# Variants of a minibinder against a Pontibacter MORN repeat protein

The starting design, a 94-residue minibinder, laid its first helix across the strands of a MORN repeat protein from Pontibacter and paired its second strand with a strand of that target.

Target sequence: MKTTYTFFLLLLLALPLPLQAQTKPKNGIWPFRINRFDKEGRHHGRWKLYLSDNKTLLRDGRFKHGQERGKWRYYYPDGSIRKIEYHKPYSKEFLIKFFHDNGELEKQGMARVVETEHVIHYYWFGTWQVYNRAGQLTHTEYYEKGNEMKLELSRK

Starting binder sequence: MAIDKIPVEIPEEIVKKRYKEVMRQLRRLAEDAIFLYLAKQGYRDVAGSADQGALMRVEPYKKDGEDYLRVTITPTLREGIPPIVVEILVKVLK

This is the structural model for those sequences.
Amino acid sequence: MKTTYTFFLLLLLALPLPLQAQTKPKNGIWPFRINRFDKEGRHHGRWKLYLSDNKTLLRDGRFKHGQERGKWRYYYPDGSIRKIEYHKPYSKEFLIKFFHDNGELEKQGMARVVETEHVIHYYWFGTWQVYNRAGQLTHTEYYEKGNEMKLELSRK
Amino acid sequence: MAIDKIPVEIPEEIVKKRYKEVMRQLRRLAEDAIFLYLAKQGYRDVAGSADQGALMRVEPYKKDGEDYLRVTITPTLREGIPPIVVEILVKVLK
Repeated sequence: MKTTYTFFLLLLLALPLPLQAQTKPKNGIWPFRINRFDKEGRHHGRWKLYLSDNKTLLRDGRFKHGQERGKWRYYYPDGSIRKIEYHKPYSKEFLIKFFHDNGELEKQGMARVVETEHVIHYYWFGTWQVYNRAGQLTHTEYYEKGNEMKLELSRK
Repeated sequence: MAIDKIPVEIPEEIVKKRYKEVMRQLRRLAEDAIFLYLAKQGYRDVAGSADQGALMRVEPYKKDGEDYLRVTITPTLREGIPPIVVEILVKVLK
């Protein structure tokens, strides 16, 4: 029988909840303003999202009218890079790269978000390349809706 | 007492007009929470632990005469990590 935990997020309260706490009325650093909204109240321009301590950066990147665009960087609590997502306009698919703690590429591949009114399904799909700490390709993995699929070789 | 849901309050107008953006932000919030939790529990291989996938479900929920959206996020976790379900109760402000 599987054991399922229902987790209460309050102990993970280091998350910026609400995201409004990360929006400053200041113009930001001259000449570049960050953490802004457009006229319709959507996230727009350069954004940095911190833990509730306002010191530990979780991720940063750019929004255009509420949609992630370009590189989005995610960090470990010590400030080192964890992953980068590459977003194109209106694409439900995007490239992800993960990094070893020495900054070398660890893993890369594609992810997809499929949205309906009641369900949002984010998952890795297709072939993912995996690298060791020396930057050498070690193997590939294949994913279908986030589950690793084992290839079976058939002679028939 | 027990495990309380974190209240998230969002104006009804925002939920209706910007539903996909709201849900995307809630998904990102849950992903951050799962990552931080697993890192604290010693599951240091974050490349595959919380990021392989997530199924997010949204359903109406009524409690004590108040209208909520119950948002549940179930990550796809590698073998050896106990299953996790994250629940966010979104109070919809009129």

The helix faced charged and aromatic target residues, including Arg59, Glu68 and Tyr76, while the second strand ran along the target from His118 to Trp124. The loop between them lay near the target's Phe98. All structures and binding effects described here were predicted computationally rather than measured. Each variant was compared with the working design, the best obtained up to that point.

## P83Y

Pro83, in a binder loop, had no consistent contact with the target. With tyrosine there, predicted affinity was unchanged. The pose shifted, and Tyr83 met target Lys2 and formed a backbone hydrogen bond with Thr3. Binder Asp51 lost its salt bridges, possibly offsetting these gains.

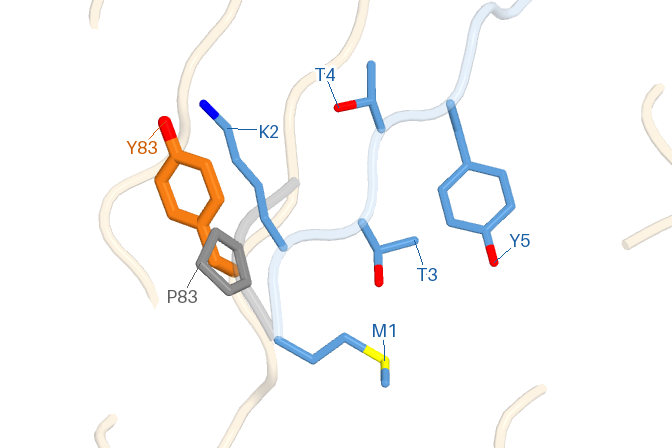
P83Y beside target Met1 to Tyr5, with the old side chain gray, the new one orange and target residues blue. The close-ups each come from a single predicted structure, whose polar contacts are dashed; the text follows the consensus of the predictions, so the two can differ.

## Q52I

Gln52, in the binder's second strand, paired with target Trp124, touched Tyr143 and hydrogen-bonded to the Gly146 backbone. The isoleucine variant was predicted to bind about as well. It kept the pairing and packed against all three residues, suggesting that the bond to Gly146 was dispensable.

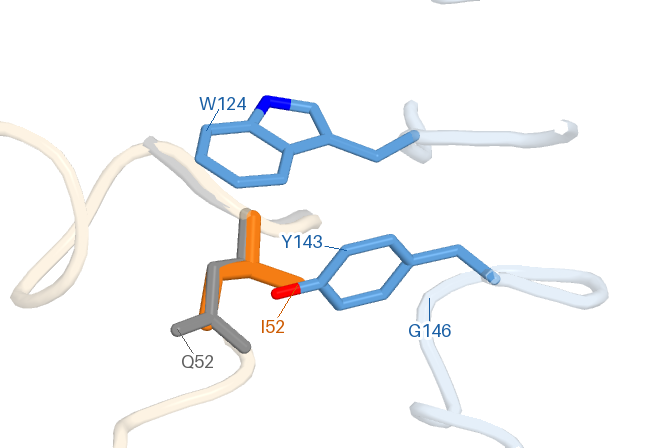
Q52I with target Trp124, Tyr143 and Gly146.

## A33W

Tryptophan replaced the binder's helical Ala33, which rested against target Leu9. Predicted binding stayed level. The binder shifted and the indole found no lasting partner, so the extra bulk apparently went unused.

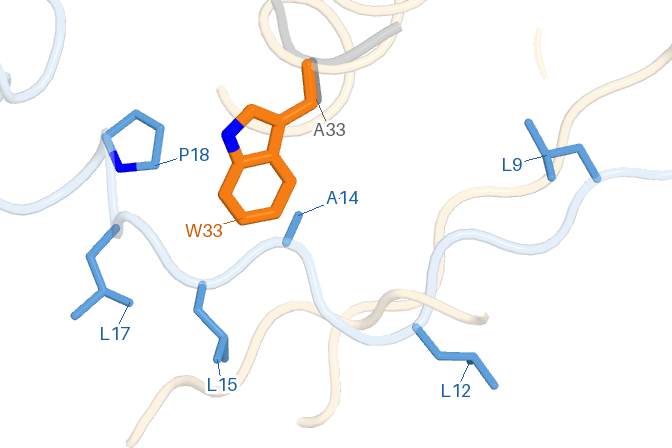
A33W near target Leu9, Leu12 and Leu15.

## Y19G

Tyr19 of the binder helix lay against target Glu117 and hydrogen-bonded to its backbone. Mutation to glycine made little difference to predicted affinity. Those contacts vanished, and in a shifted pose binder Arg24 moved its salt bridge from target Glu68 to Glu115, perhaps accommodating the loss.

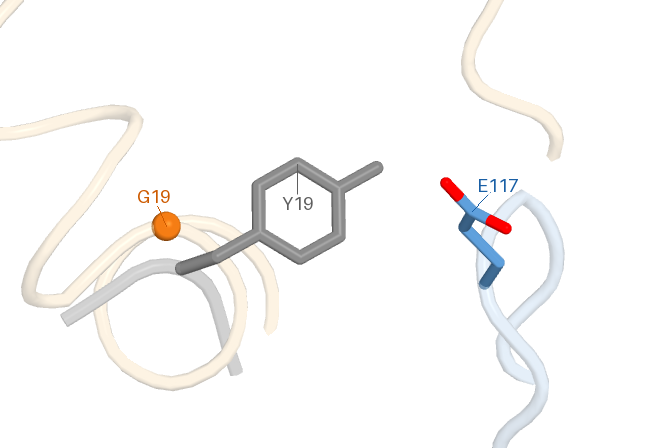
Y19G beside target Glu117.

## V46L

Val46, a binder loop residue touching target Tyr76, became leucine. The variant was predicted to bind much as before. Leu46 held no regular contact, which suggested that the original packing contributed little.

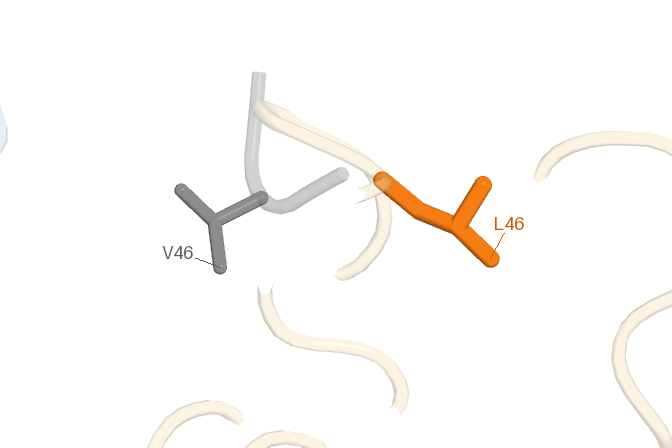
V46L, with the old binder overlaid on the new pose and no target residue near enough to draw.

## Q52H

Histidine replaced binder Gln52, the neighbor of target Trp124, Tyr143 and Gly146. Predicted affinity neither rose nor fell appreciably. Like isoleucine, histidine preserved the packing and strand pairing, consistent with a position that depended more on its backbone than on side-chain identity.

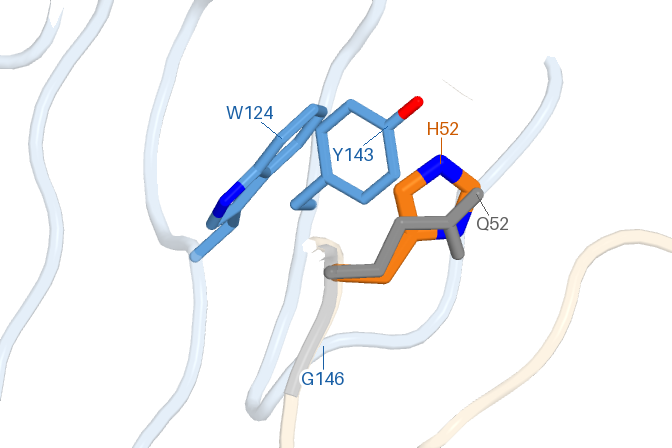
Q52H with target Trp124, Tyr143 and Gly146.

## R28L

Arg28 of the binder helix formed salt bridges with target Glu68 and Glu85, hydrogen-bonded to Tyr74, and lay against Arg59 and near Lys83. Leucine left predicted binding about the same. Only the packing against Arg59 survived, but relief from nearby positive charge may have balanced the lost polar bonds.

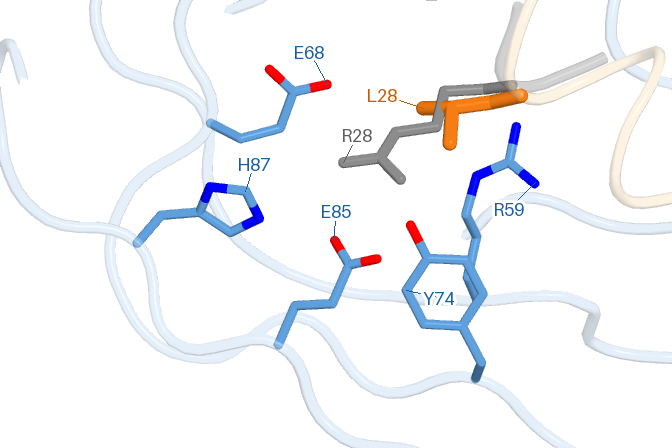
R28L among target Arg59, Glu68, Tyr74 and Glu85.

## F35Y

The binder's helical Phe35, seated against target Tyr76, Pro77 and Arg82, was changed to tyrosine. No clear change in affinity was predicted. The pose moved and the ring kept Pro77 and Arg82 but left Tyr76, with the hydroxyl apparently adding nothing useful.

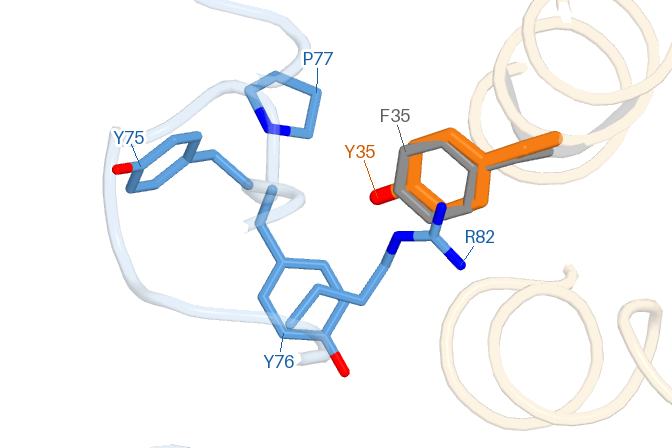
F35Y with target Tyr76, Pro77 and Arg82.

## V58A

Val58, in the binder's second strand, met target His118 through both backbone and side chain. Shortening it to alanine was predicted to be neutral. The packing disappeared, but the backbone hydrogen bond remained and may have sufficed. The starting sequence was still the working design.

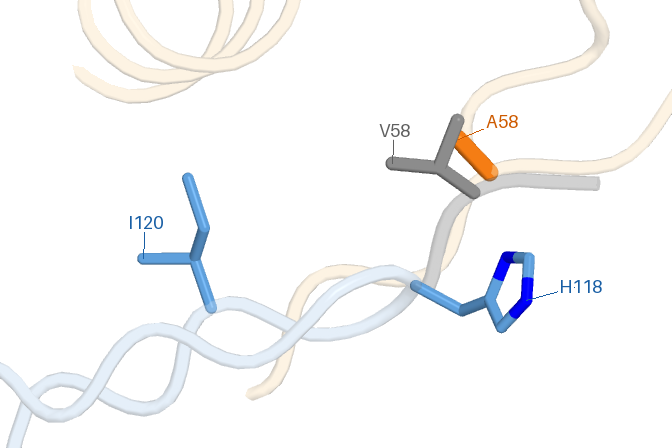
V58A beside target His118 and Ile120.

## D4I

Asp4, in the binder's first strand, only grazed target Phe8. The isoleucine variant was predicted to bind better and became the working design. The pose shifted, yet Ile4 merely brushed target Tyr5, so direct contacts did not explain the gain. A plausible reason was the removal of a charge beside the target's hydrophobic N-terminal segment, helped by isoleucine's preference for strands.

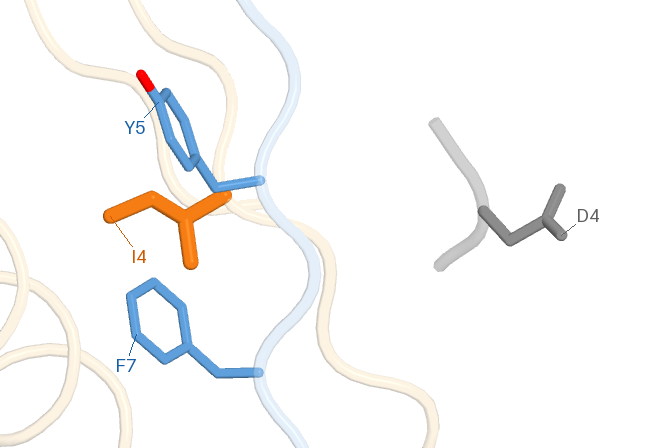
D4I near target Tyr5 and Phe7, with the old binder overlaid on the new pose.

## D51I

Isoleucine replaced Asp51 in the binder loop preceding the second strand. In the working design, this aspartate formed a salt bridge with target Lys83, sat near Glu85, touched Phe98 and Trp124, and hydrogen-bonded to Tyr122 and Trp124. Predicted affinity rose, and D51I was carried forward with D4I.

Ile51 retained only the hydrogen bond from its backbone to Trp124, while binder Ile3, Ile10 and Glu21 gained contacts with target Lys2, Leu15 and His43, respectively. The benefit may have come from these adjustments, or from removing a carboxylate that faced a like charge and was costly to strip of water.

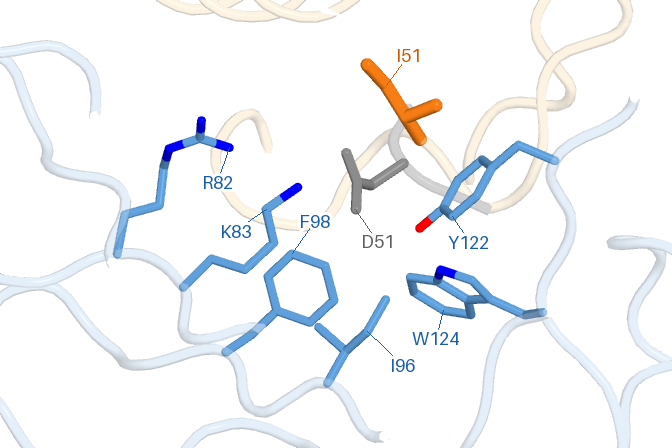
D51I among target Lys83, Phe98, Tyr122 and Trp124.

## L29Y

Leu29 of the binder helix, in contact with target Leu9 and Leu11, became tyrosine. Predicted binding matched that of the working design. Tyr29 reached target Leu13 and hydrogen-bonded to the Ala14 backbone, while binder Ile10 and Tyr37 lost packing, in what appeared to be an even exchange.

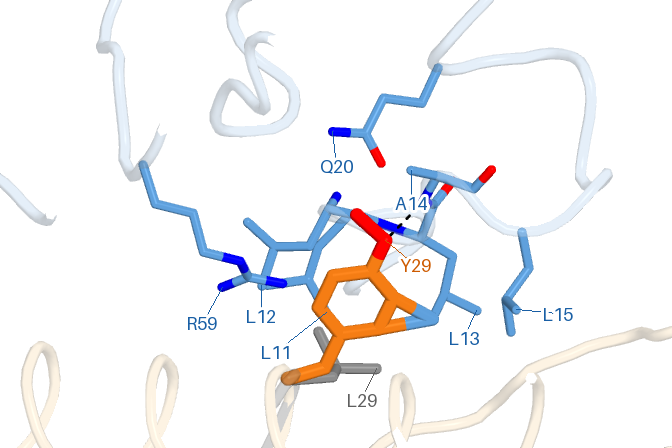
L29Y beside target Leu11 to Leu15.

## S49N

Ser49, in a binder loop, touched target Phe98 and hydrogen-bonded to Glu106. Asparagine brought no real change in predicted affinity. It reproduced both interactions, suggesting that either small polar residue could serve.

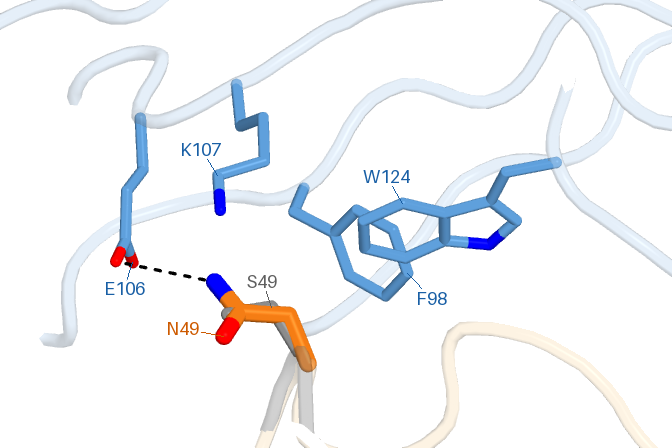
S49N with target Phe98, Glu106, Lys107 and Trp124.

## V58A with D4I and D51I

Binder Val58, still paired with and resting against target His118, was again mutated to alanine. Predicted affinity held steady. This time Ala58 scarcely reached His118, though new packing nearby, between binder Leu55 and target Val119, may have compensated.

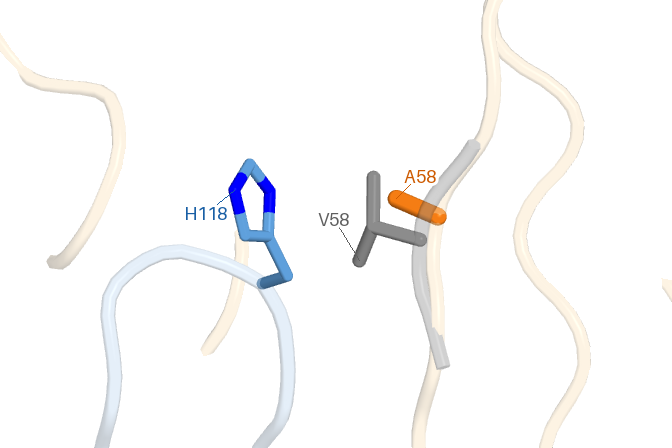
V58A beside target His118.

## I4L

Binder Ile4, which by now lay against target Phe7, was exchanged for leucine. The two were predicted to bind similarly. Leu4 made only glancing contact with target Tyr5, supporting the idea that nonpolar character mattered more here than an exact fit.

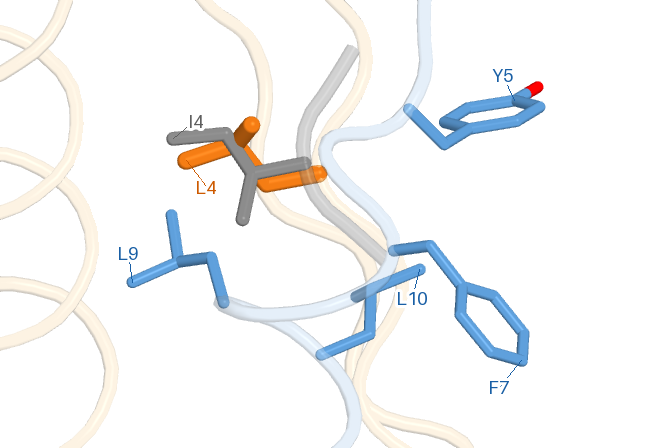
I4L near target Tyr5, Phe7, Leu9 and Leu10.

## F35Y with D4I and D51I

Tyrosine again replaced binder Phe35, which still contacted target Tyr76, Pro77 and Arg82. Predicted binding was essentially unaltered. Tyr35 kept only Arg82, and binder Lys5 lost its backbone pairing with target Tyr5 and Phe7. The contacts did not explain why these losses were tolerated.

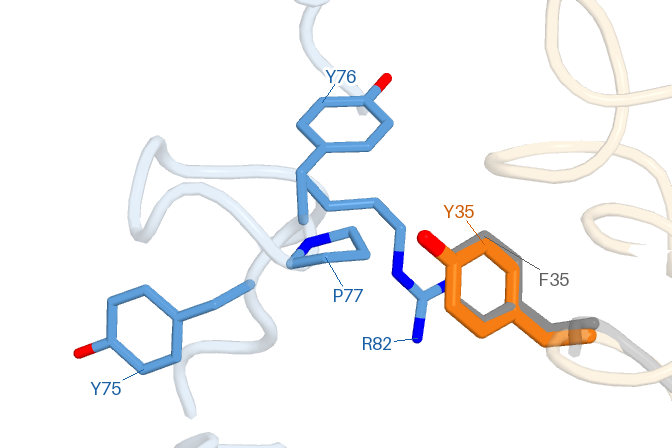
F35Y with target Tyr75, Tyr76, Pro77 and Arg82.

## Y19F

Phenylalanine removed the hydroxyl of binder Tyr19, a residue that touched target Glu117 and bonded to its backbone. The predicted effect was negligible. Phe19 hardly met Glu117, implying, as glycine had, that this contact was expendable.

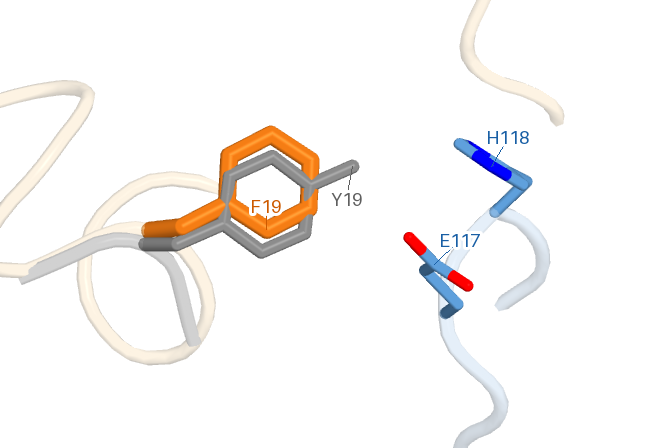
Y19F beside target Glu117 and His118.

## K5S

Lys5, in the binder's first strand, lay against target Thr4 and Thr6 and paired with the backbone of Tyr5 and Phe7. With serine, predicted affinity remained comparable. The threonine contacts were lost but the pairing persisted, so the long side chain probably added little.

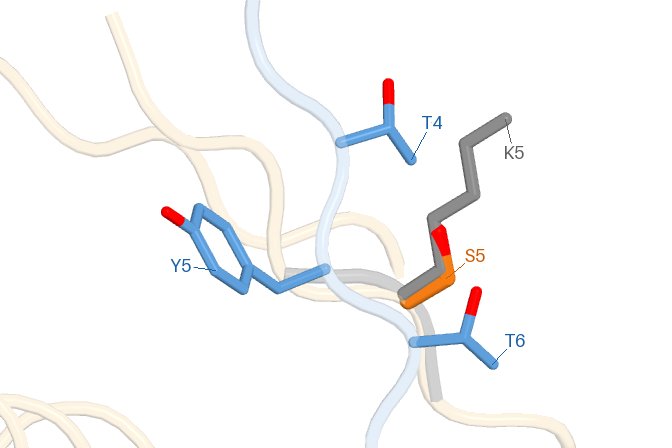
K5S with target Thr4, Tyr5 and Thr6.

## The design carrying D4I and D51I

The best design carried only D4I and D51I. It was predicted to bind far better than the starting design, and its interface was modelled with confidence.

Final binder sequence: MAIIKIPVEIPEEIVKKRYKEVMRQLRRLAEDAIFLYLAKQGYRDVAGSAIQGALMRVEPYKKDGEDYLRVTITPTLREGIPPIVVEILVKVLK

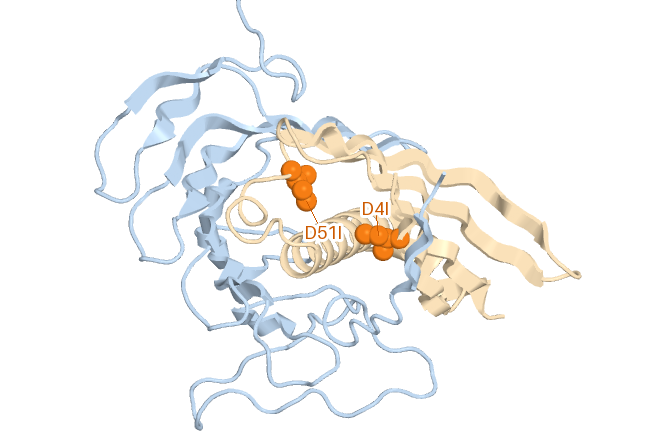
The final complex, with the target pale blue, the binder pale orange and the side chains changed by D4I and D51I as orange spheres.

The predictions favored nonpolar residues over aspartate at binder positions 4 and 51: isoleucine or leucine beside the target's hydrophobic N-terminal segment, and isoleucine near its Trp124. Backbone pairing framed the final interface, joining binder residues 1, 3 and 5 to target Thr3 through Phe7, and binder residues 52, 54, 56 and 58 to target Trp124 through His118. Side chains on these strands had some latitude, with lysine or serine accepted at 5, glutamine, isoleucine or histidine at 52, and valine or alanine at 58.

On the binder helix, leucine or tyrosine suited position 29 and either aromatic residue tested suited 35, while loop position 49 accepted a small hydrogen-bonding side chain. Binder Arg24, Arg28 and Asp32 met opposite charges, although Arg28 was replaceable and the others were not tested. Overall, the predictions favored preserving the paired strands and avoiding aspartate beside the target's hydrophobic segment or near its Glu85, and they gave no advantage to added aromatic bulk at binder positions 29, 33 or 83.